# Minibinder variants against an NlpC/P60 domain-containing protein

The target is an NlpC/P60 domain-containing protein from Comamonadaceae.

Target sequence: MLGKAMTLLGVPYKRGGSSSETGFDCSGFVRHIYETSVGRLLPRRADEQAKTTEKIERNDLNPGDLVFFNTMRRTFSHVGIYIGDGKFIHAPSAGKAVRVDDLRAAYWTKRFTGARRVQEPLTTDPTNP

Starting binder sequence: DKKEKYYMFIIIKKNKVYILIESKKEAYLFKTKEKRISLNRIKLYYFLYKFLFGNLELFVIDQ

Predicted complex (target, then binder):
Amino acid sequence: MLGKAMTLLGVPYKRGGSSSETGFDCSGFVRHIYETSVGRLLPRRADEQAKTTEKIERNDLNPGDLVFFNTMRRTFSHVGIYIGDGKFIHAPSAGKAVRVDDLRAAYWTKRFTGARRVQEPLTTDPTNP
Amino acid sequence: DKKEKYYMFIIIKKNKVYILIESKKEAYLFKTKEKRISLNRIKLYYFLYKFLFGNLELFVIDQ
């Protein structure tokens, strides 16, 4: 329960830079949330997270779905988690505070590149060769 | 954990799932696109909103 008294917005979600060596805090945040909530281990990189998840339409977003943006890098360079009401939570860059932003804000709308859904544990679907 | 107590209700009704989060001061209603919801999805939602609201207690209302 560390950080509970400090949980509301403005409190950095940050590991003192000791997560450090990889520098992908946006995708590290997403990985952390899924691992700690439901035990689902996602890939380390944002682009791999996109590849292992189902594409969904922006209009079909549910809380927990992933939202991807082109902020300064190639496709799928930034990722966050949709939390409802047009809002998403993300780590904006390595070592910076986790924050909530709005998909409807011009900056994020302009840069939105896709929505994805983490699948439930795989059934025995043989259609994936 | 006594600063602002929030209650989260996951309401399952007629193949729709709603999330209501409320305190003594405010309330938030989130409609989802879910027709039904798994236990893992409930855990994910709770963890996400607990991260945001801190002092949060979950109730599931299945109609």

All structures and binding effects described here are computational predictions, and none comes from an experimental measurement.

1. Asn40Tyr, in the binder's helix, ranks better than the starting design. Asparagine rests against target Val38, while tyrosine keeps that contact and also reaches Glu120 and Pro121 in a target loop, with a shift in the binder's placement. The larger ring probably helps by spanning the space between helix and loop, and proline offers a good surface for an aromatic side chain. The mutation is carried forward.

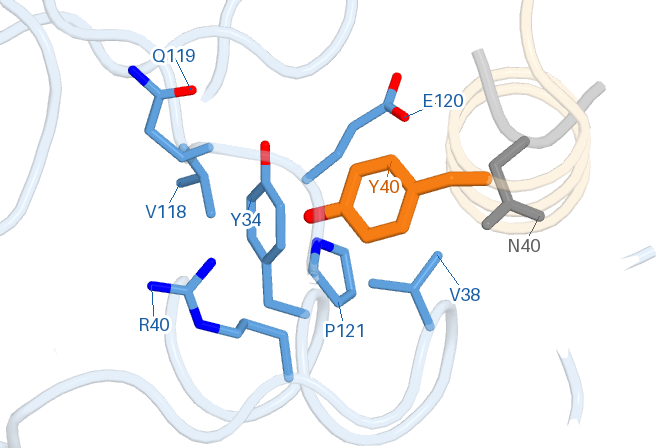
Asn40Tyr, with the old side chain in gray, the new one in orange, and target residues including Val38, Glu120 and Pro121 in blue. Each close-up shows one of several predicted models, with close polar atoms joined by dashes; only those that persist from model to model count as bonds in the text.

2. Phe53Ile, farther along the helix, ranks about the same as the best design so far. Both side chains merely graze target Val11, although binder Phe30 loses its contact with target Asp85 in the variant. Position 53 appears to lie at the rim of the interface, where exchanging a ring for a branched chain matters little. Phe53 stays.

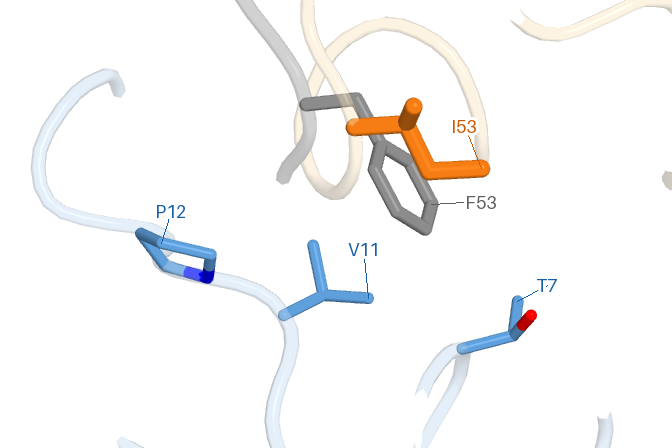
Phe53Ile beside target Thr7, Val11 and Pro12.

3. With Phe51Lys, also in the helix, the design ranks worse. Phenylalanine lies against a hydrophobic cluster of target Phe29, Ile33 and Ile89. Lysine retains only Ile33 from this group and forms a salt bridge with target Glu21 as the binder moves. The new ion pair seems not to compensate for the altered packing and placement, and the mutation is dropped.

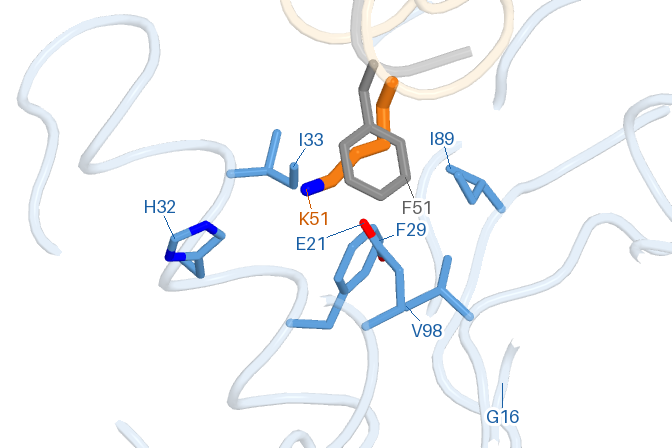
Phe51Lys with target Glu21, Phe29, Ile33 and Ile89.

4. Leu48Ile leaves the ranking essentially unchanged. From the binder's helix, leucine presses against target Pro63 and the strand residues Ile81 and Ile83. Isoleucine makes only glancing contact with target Ile33, Gly64, Ile81 and Ile83, but the binder repositions and its Leu52 picks up target Ile89. That adjustment may offset the looser fit of an equally large hydrophobic side chain. Leu48 is retained.

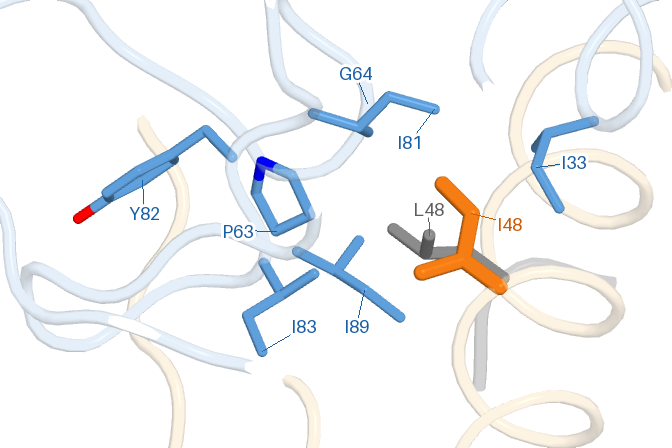
Leu48Ile among target Ile33, Pro63, Gly64, Ile81 and Ile83.

5. Leu48Ser ranks far worse and is set aside. The variant yields no reliable model of the complex, so serine's contacts cannot be described. Leucine's partners, target Pro63, Ile81 and Ile83, are all nonpolar, which suggests that a small hydroxyl-bearing side chain leaves an important hydrophobic surface poorly covered.

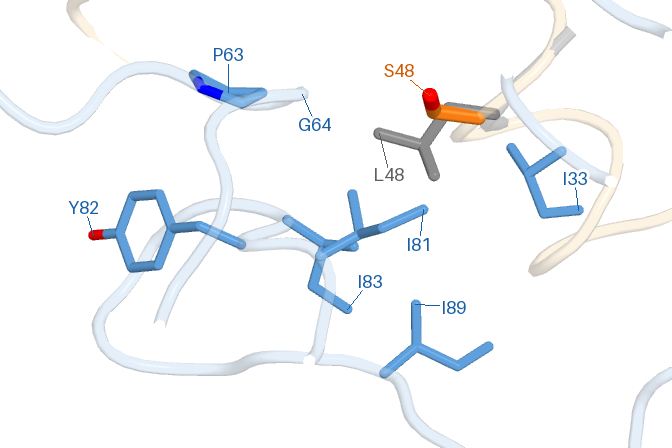
The site of Leu48Ser, with target Pro63, Ile81 and Ile83.

6. The Phe53Val variant ranks roughly level with the best design so far, which stays as it is. Phenylalanine's faint contact with target Val11 gives way to similarly faint contacts with target Ala5 and Leu8. As with isoleucine, removing the ring has little effect, consistent with a helix position that contributes little to predicted binding.

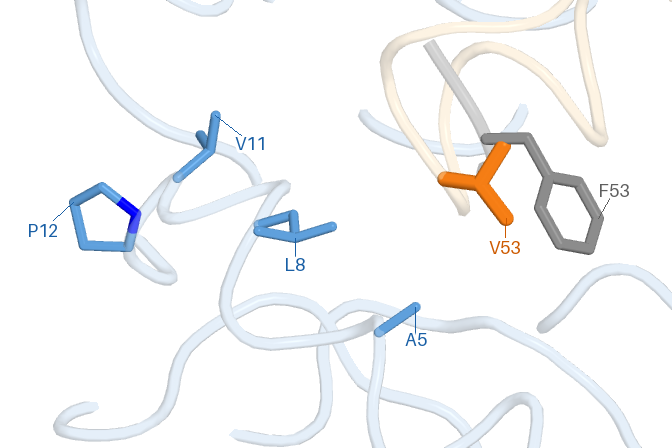
Phe53Val near target Ala5, Leu8 and Val11.

7. Leu52Gln, in the helix, ranks much worse. Leucine sits against target Ile83, whereas the glutamine variant cannot be placed on the target with confidence. Glutamine is of broadly similar size, so polarity is the likelier cause: an amide is costly to remove from water when the opposing side chain offers no hydrogen bonds. The mutation is not kept.

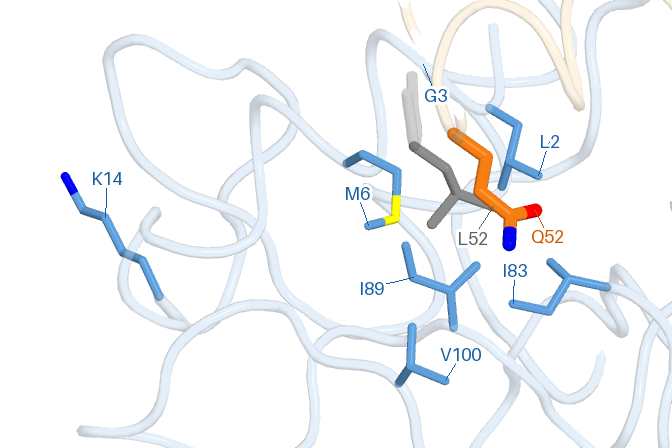
The site of Leu52Gln, with target Ile83, Ile89 and Val100.

8. Phe51Glu ranks better and joins Tyr40 in the best design so far. Glutamate keeps the contacts with target Phe29 and Ile33, presumably through its methylene groups, and gives up Ile89. Elsewhere, binder Lys33 gains contact with target Leu61, binder Tyr45 hydrogen-bonds to target Asn62, and binder Leu52 reaches target Val100. Binder Glu34 and Leu48 lose their packing on target Asn62 and Pro63, respectively, and the salt bridge from binder Arg41 to target Asp65 disappears. An aromatic ring is thus dispensable at position 51. The benefit may come from the wider rearrangement, since the local contacts do not explain why glutamate fares better than phenylalanine.

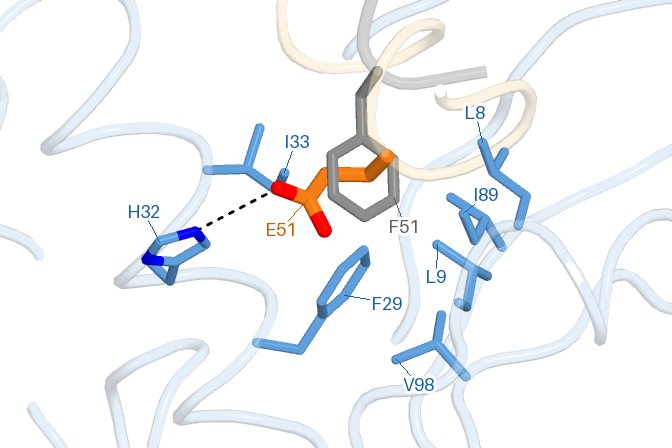
Phe51Glu with target Phe29, His32, Ile33 and Ile89.

9. Introducing Lys50Ser into the helix makes the design rank worse. Neither residue has a persistent contact with the target, yet several changes that accompanied Glu51 are reversed. Binder Lys33, Tyr45 and Leu52 lose their new links to target Leu61, Asn62 and Val100, while binder Glu34 and Leu48 return to target Asn62 and Pro63. The effect is probably indirect, perhaps because serine favors a helix less than lysine does. Lys50 remains.

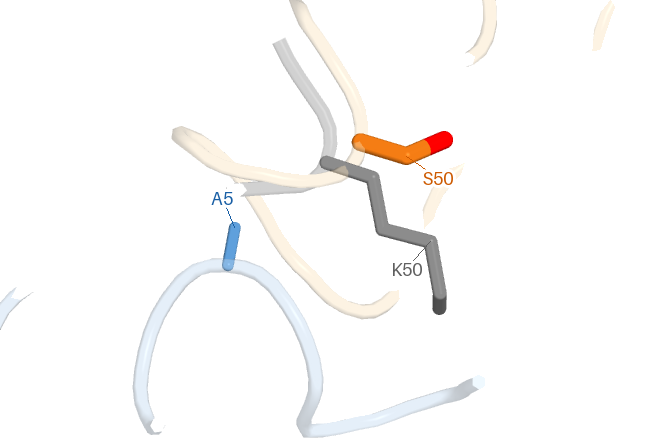
Lys50Ser with target Ala5.

10. Leu44Met ranks far worse than the best design so far and is discarded. At this helix position both side chains lie against target Tyr34, and the only other change is that binder Arg41 is no longer close to the like-charged target Arg117. These contacts do not account for so large a decline. One possibility is that the site suits leucine's particular branched shape better than a longer, more flexible chain.

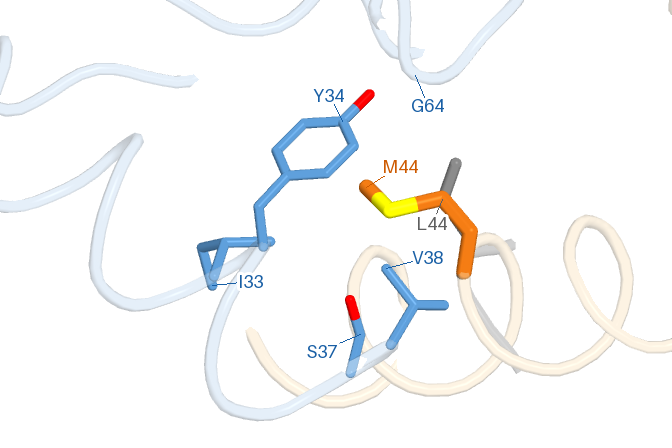
Leu44Met beside target Tyr34, Ser37 and Val38.

11. Lys33Gln, in a binder loop, ranks worse. Glutamine preserves the hydrogen bond to the backbone of target Asn59, the packing on target Asp60 and Asn62, and the bond from its own backbone to Asn62. It loses target Leu61, while binder Glu34 regains contact with Asn62. Lysine's longer reach, or its positive charge near Asp60, may supply what the neutral amide lacks. The design keeps Lys33.

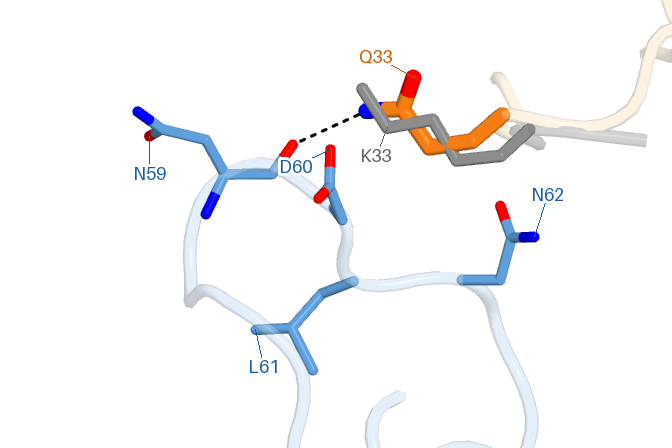
Lys33Gln alongside target Asn59, Asp60, Leu61 and Asn62.

12. Leu52Ile gives a variant that ranks better. In the best design so far, this helix leucine contacts target Ile89 and Val100, and isoleucine holds both while adding Ile83. Because the two side chains match in size and are both nonpolar, the gain probably reflects shape, with branching nearer the backbone fitting these strand residues more closely. Ile52 is carried forward with Tyr40 and Glu51.

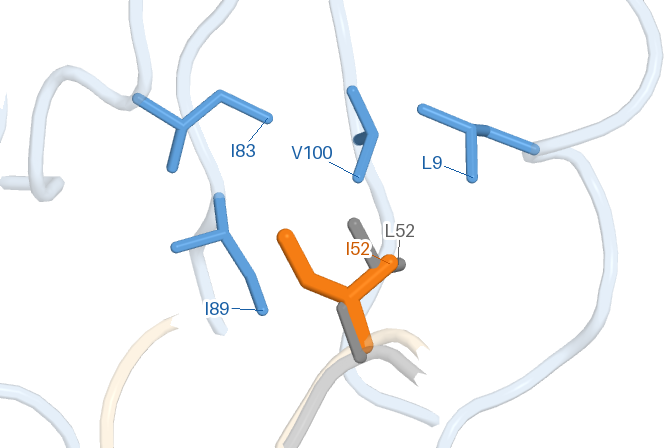
Leu52Ile with target Ile83, Ile89 and Val100, the old binder superimposed on the new pose.

13. With Leu44Val, the design ranks much worse. Valine keeps leucine's contact with target Tyr34 and adds Val38, but the binder settles differently. Its Tyr40 and Arg41 gain hydrogen bonds to the backbones of target Val118 and Pro63, while its Phe30 and Lys33 lose target Ile83 and Leu61. Binder Glu34 trades a hydrogen bond with target Asn62 for simple packing. The shorter side chain, which is also less suited to a helix, may impose a poorer overall fit despite the added contacts. Leu44 stays.

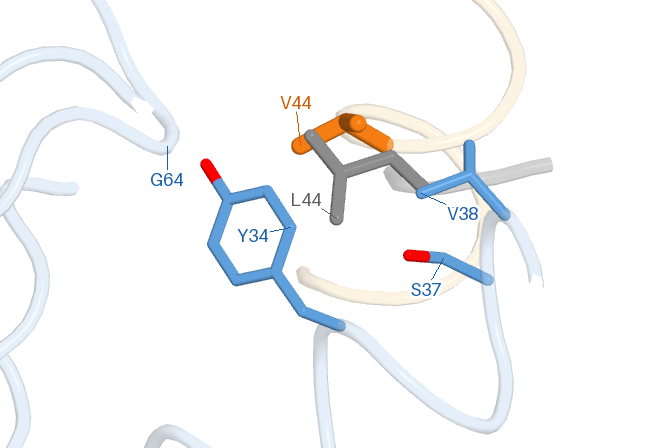
Leu44Val with target Tyr34, Ser37, Val38 and Gly64.

14. Ser38Arg, in the loop preceding the binder's helix, ranks far worse. Serine only brushes target Glu120. Arginine does the same and skims target Asn128 and Pro129 without forming a salt bridge, while binder Tyr45 loses its hydrogen bond to the backbone of target Pro63. That loss may contribute, as may the extra bulk in the loop, but the contacts leave the size of the effect unexplained. Ser38 is retained.

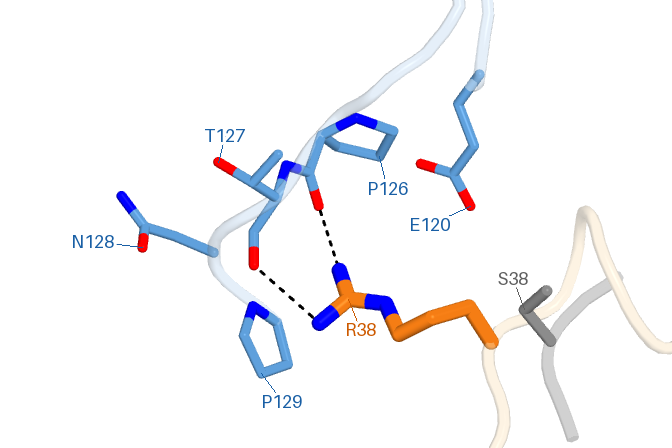
Ser38Arg near target Glu120, Asn128 and Pro129.

15. The charge reversal Lys43Glu ranks worse and is not adopted. Either residue at this helix position has only marginal contact with target Ser37 and Val38. Farther away, binder Phe30 and Lys33 lose their packing on target Ile83 and Leu61. The change in charge may therefore act through the seating of the whole binder more than through any local interaction.

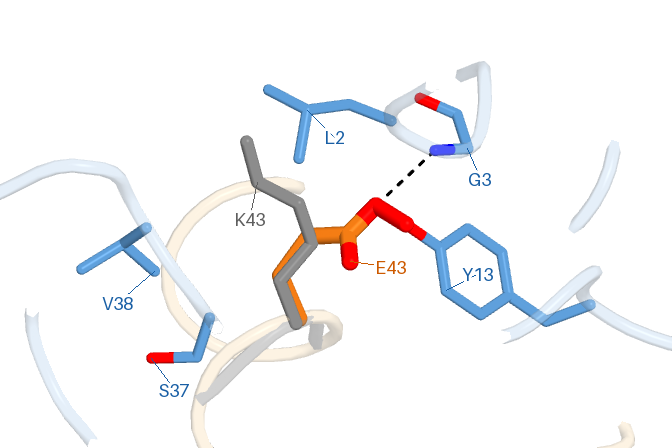
Lys43Glu with target Ser37 and Val38, the old binder overlaid on the new pose.

16. Tyr40Leu ranks worse than the best design so far. Leucine still meets target Val38 but no longer reaches Glu120 and Pro121. Binder Arg41 also ceases to lie near target Arg117, though any relief of repulsion appears insufficient. Since asparagine and leucine both miss the target loop, tyrosine's advantage probably lies in reaching it. Tyr40 is kept.

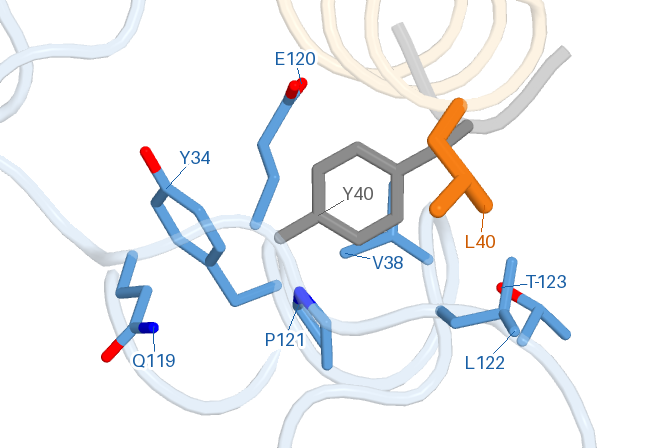
Tyr40Leu beside target Val38, Glu120 and Pro121.

17. The Leu48Tyr variant ranks much worse, and leucine stays. Leucine nestles against target Ile81 and Ile83, whereas tyrosine gives no dependable bound arrangement to inspect. Its rigid ring and hydroxyl may be too bulky or too polar for the site. Taken with serine and isoleucine, this points to a preference for a medium-sized aliphatic side chain.

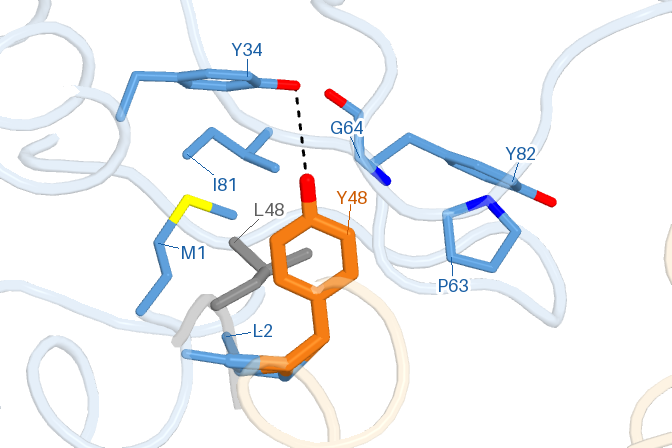
The site of Leu48Tyr, with target Tyr34, Pro63, Gly64 and Ile81.

The best design overall is Asn40Tyr + Phe51Glu + Leu52Ile. It ranks far better than the starting design, and its interface is predicted with confidence.

Final binder sequence: DKKEKYYMFIIIKKNKVYILIESKKEAYLFKTKEKRISLYRIKLYYFLYKEIFGNLELFVIDQ

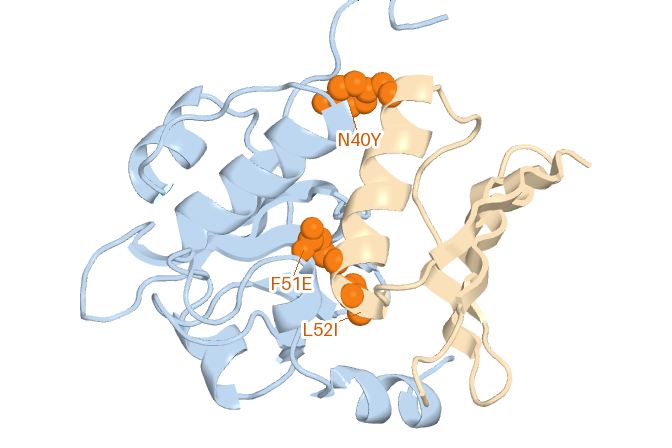
The whole final complex, with the target in pale blue, the binder in pale orange, and the side chains that differ from the start as orange spheres.

Against this target, the predictions favor a binder helix that lays well-fitted aliphatic side chains on a hydrophobic surface. Binder position 48 takes leucine or isoleucine near target Ile81 and Ile83, and position 52 does best with isoleucine against target Ile83, Ile89 and Val100. Position 44 strongly prefers leucine to methionine or valine against target Tyr34. At position 40, tyrosine is favored, extending from target Val38 to Glu120 and Pro121. At position 51, beside target Phe29 and Ile33, glutamate outranks both phenylalanine and lysine.

Around this core, the predictions favor lysine at binder position 33, along target Asn59 to Asn62. Binder Phe30, Thr32, Glu34, Tyr45, Phe47 and Tyr49 add packing or hydrogen bonds in the final model, although no variant tests them, and position 53 tolerates the hydrophobic replacements tried. The changes to avoid for predicted binding are polar residues at 48 or 52, a bulky ring at 48, and side chains at 40 that fall short of the target loop. The predictions also favor keeping binder Ser38, Lys43 and Lys50, where the replacements tried rank worse even though these residues have little or no direct contact with the target.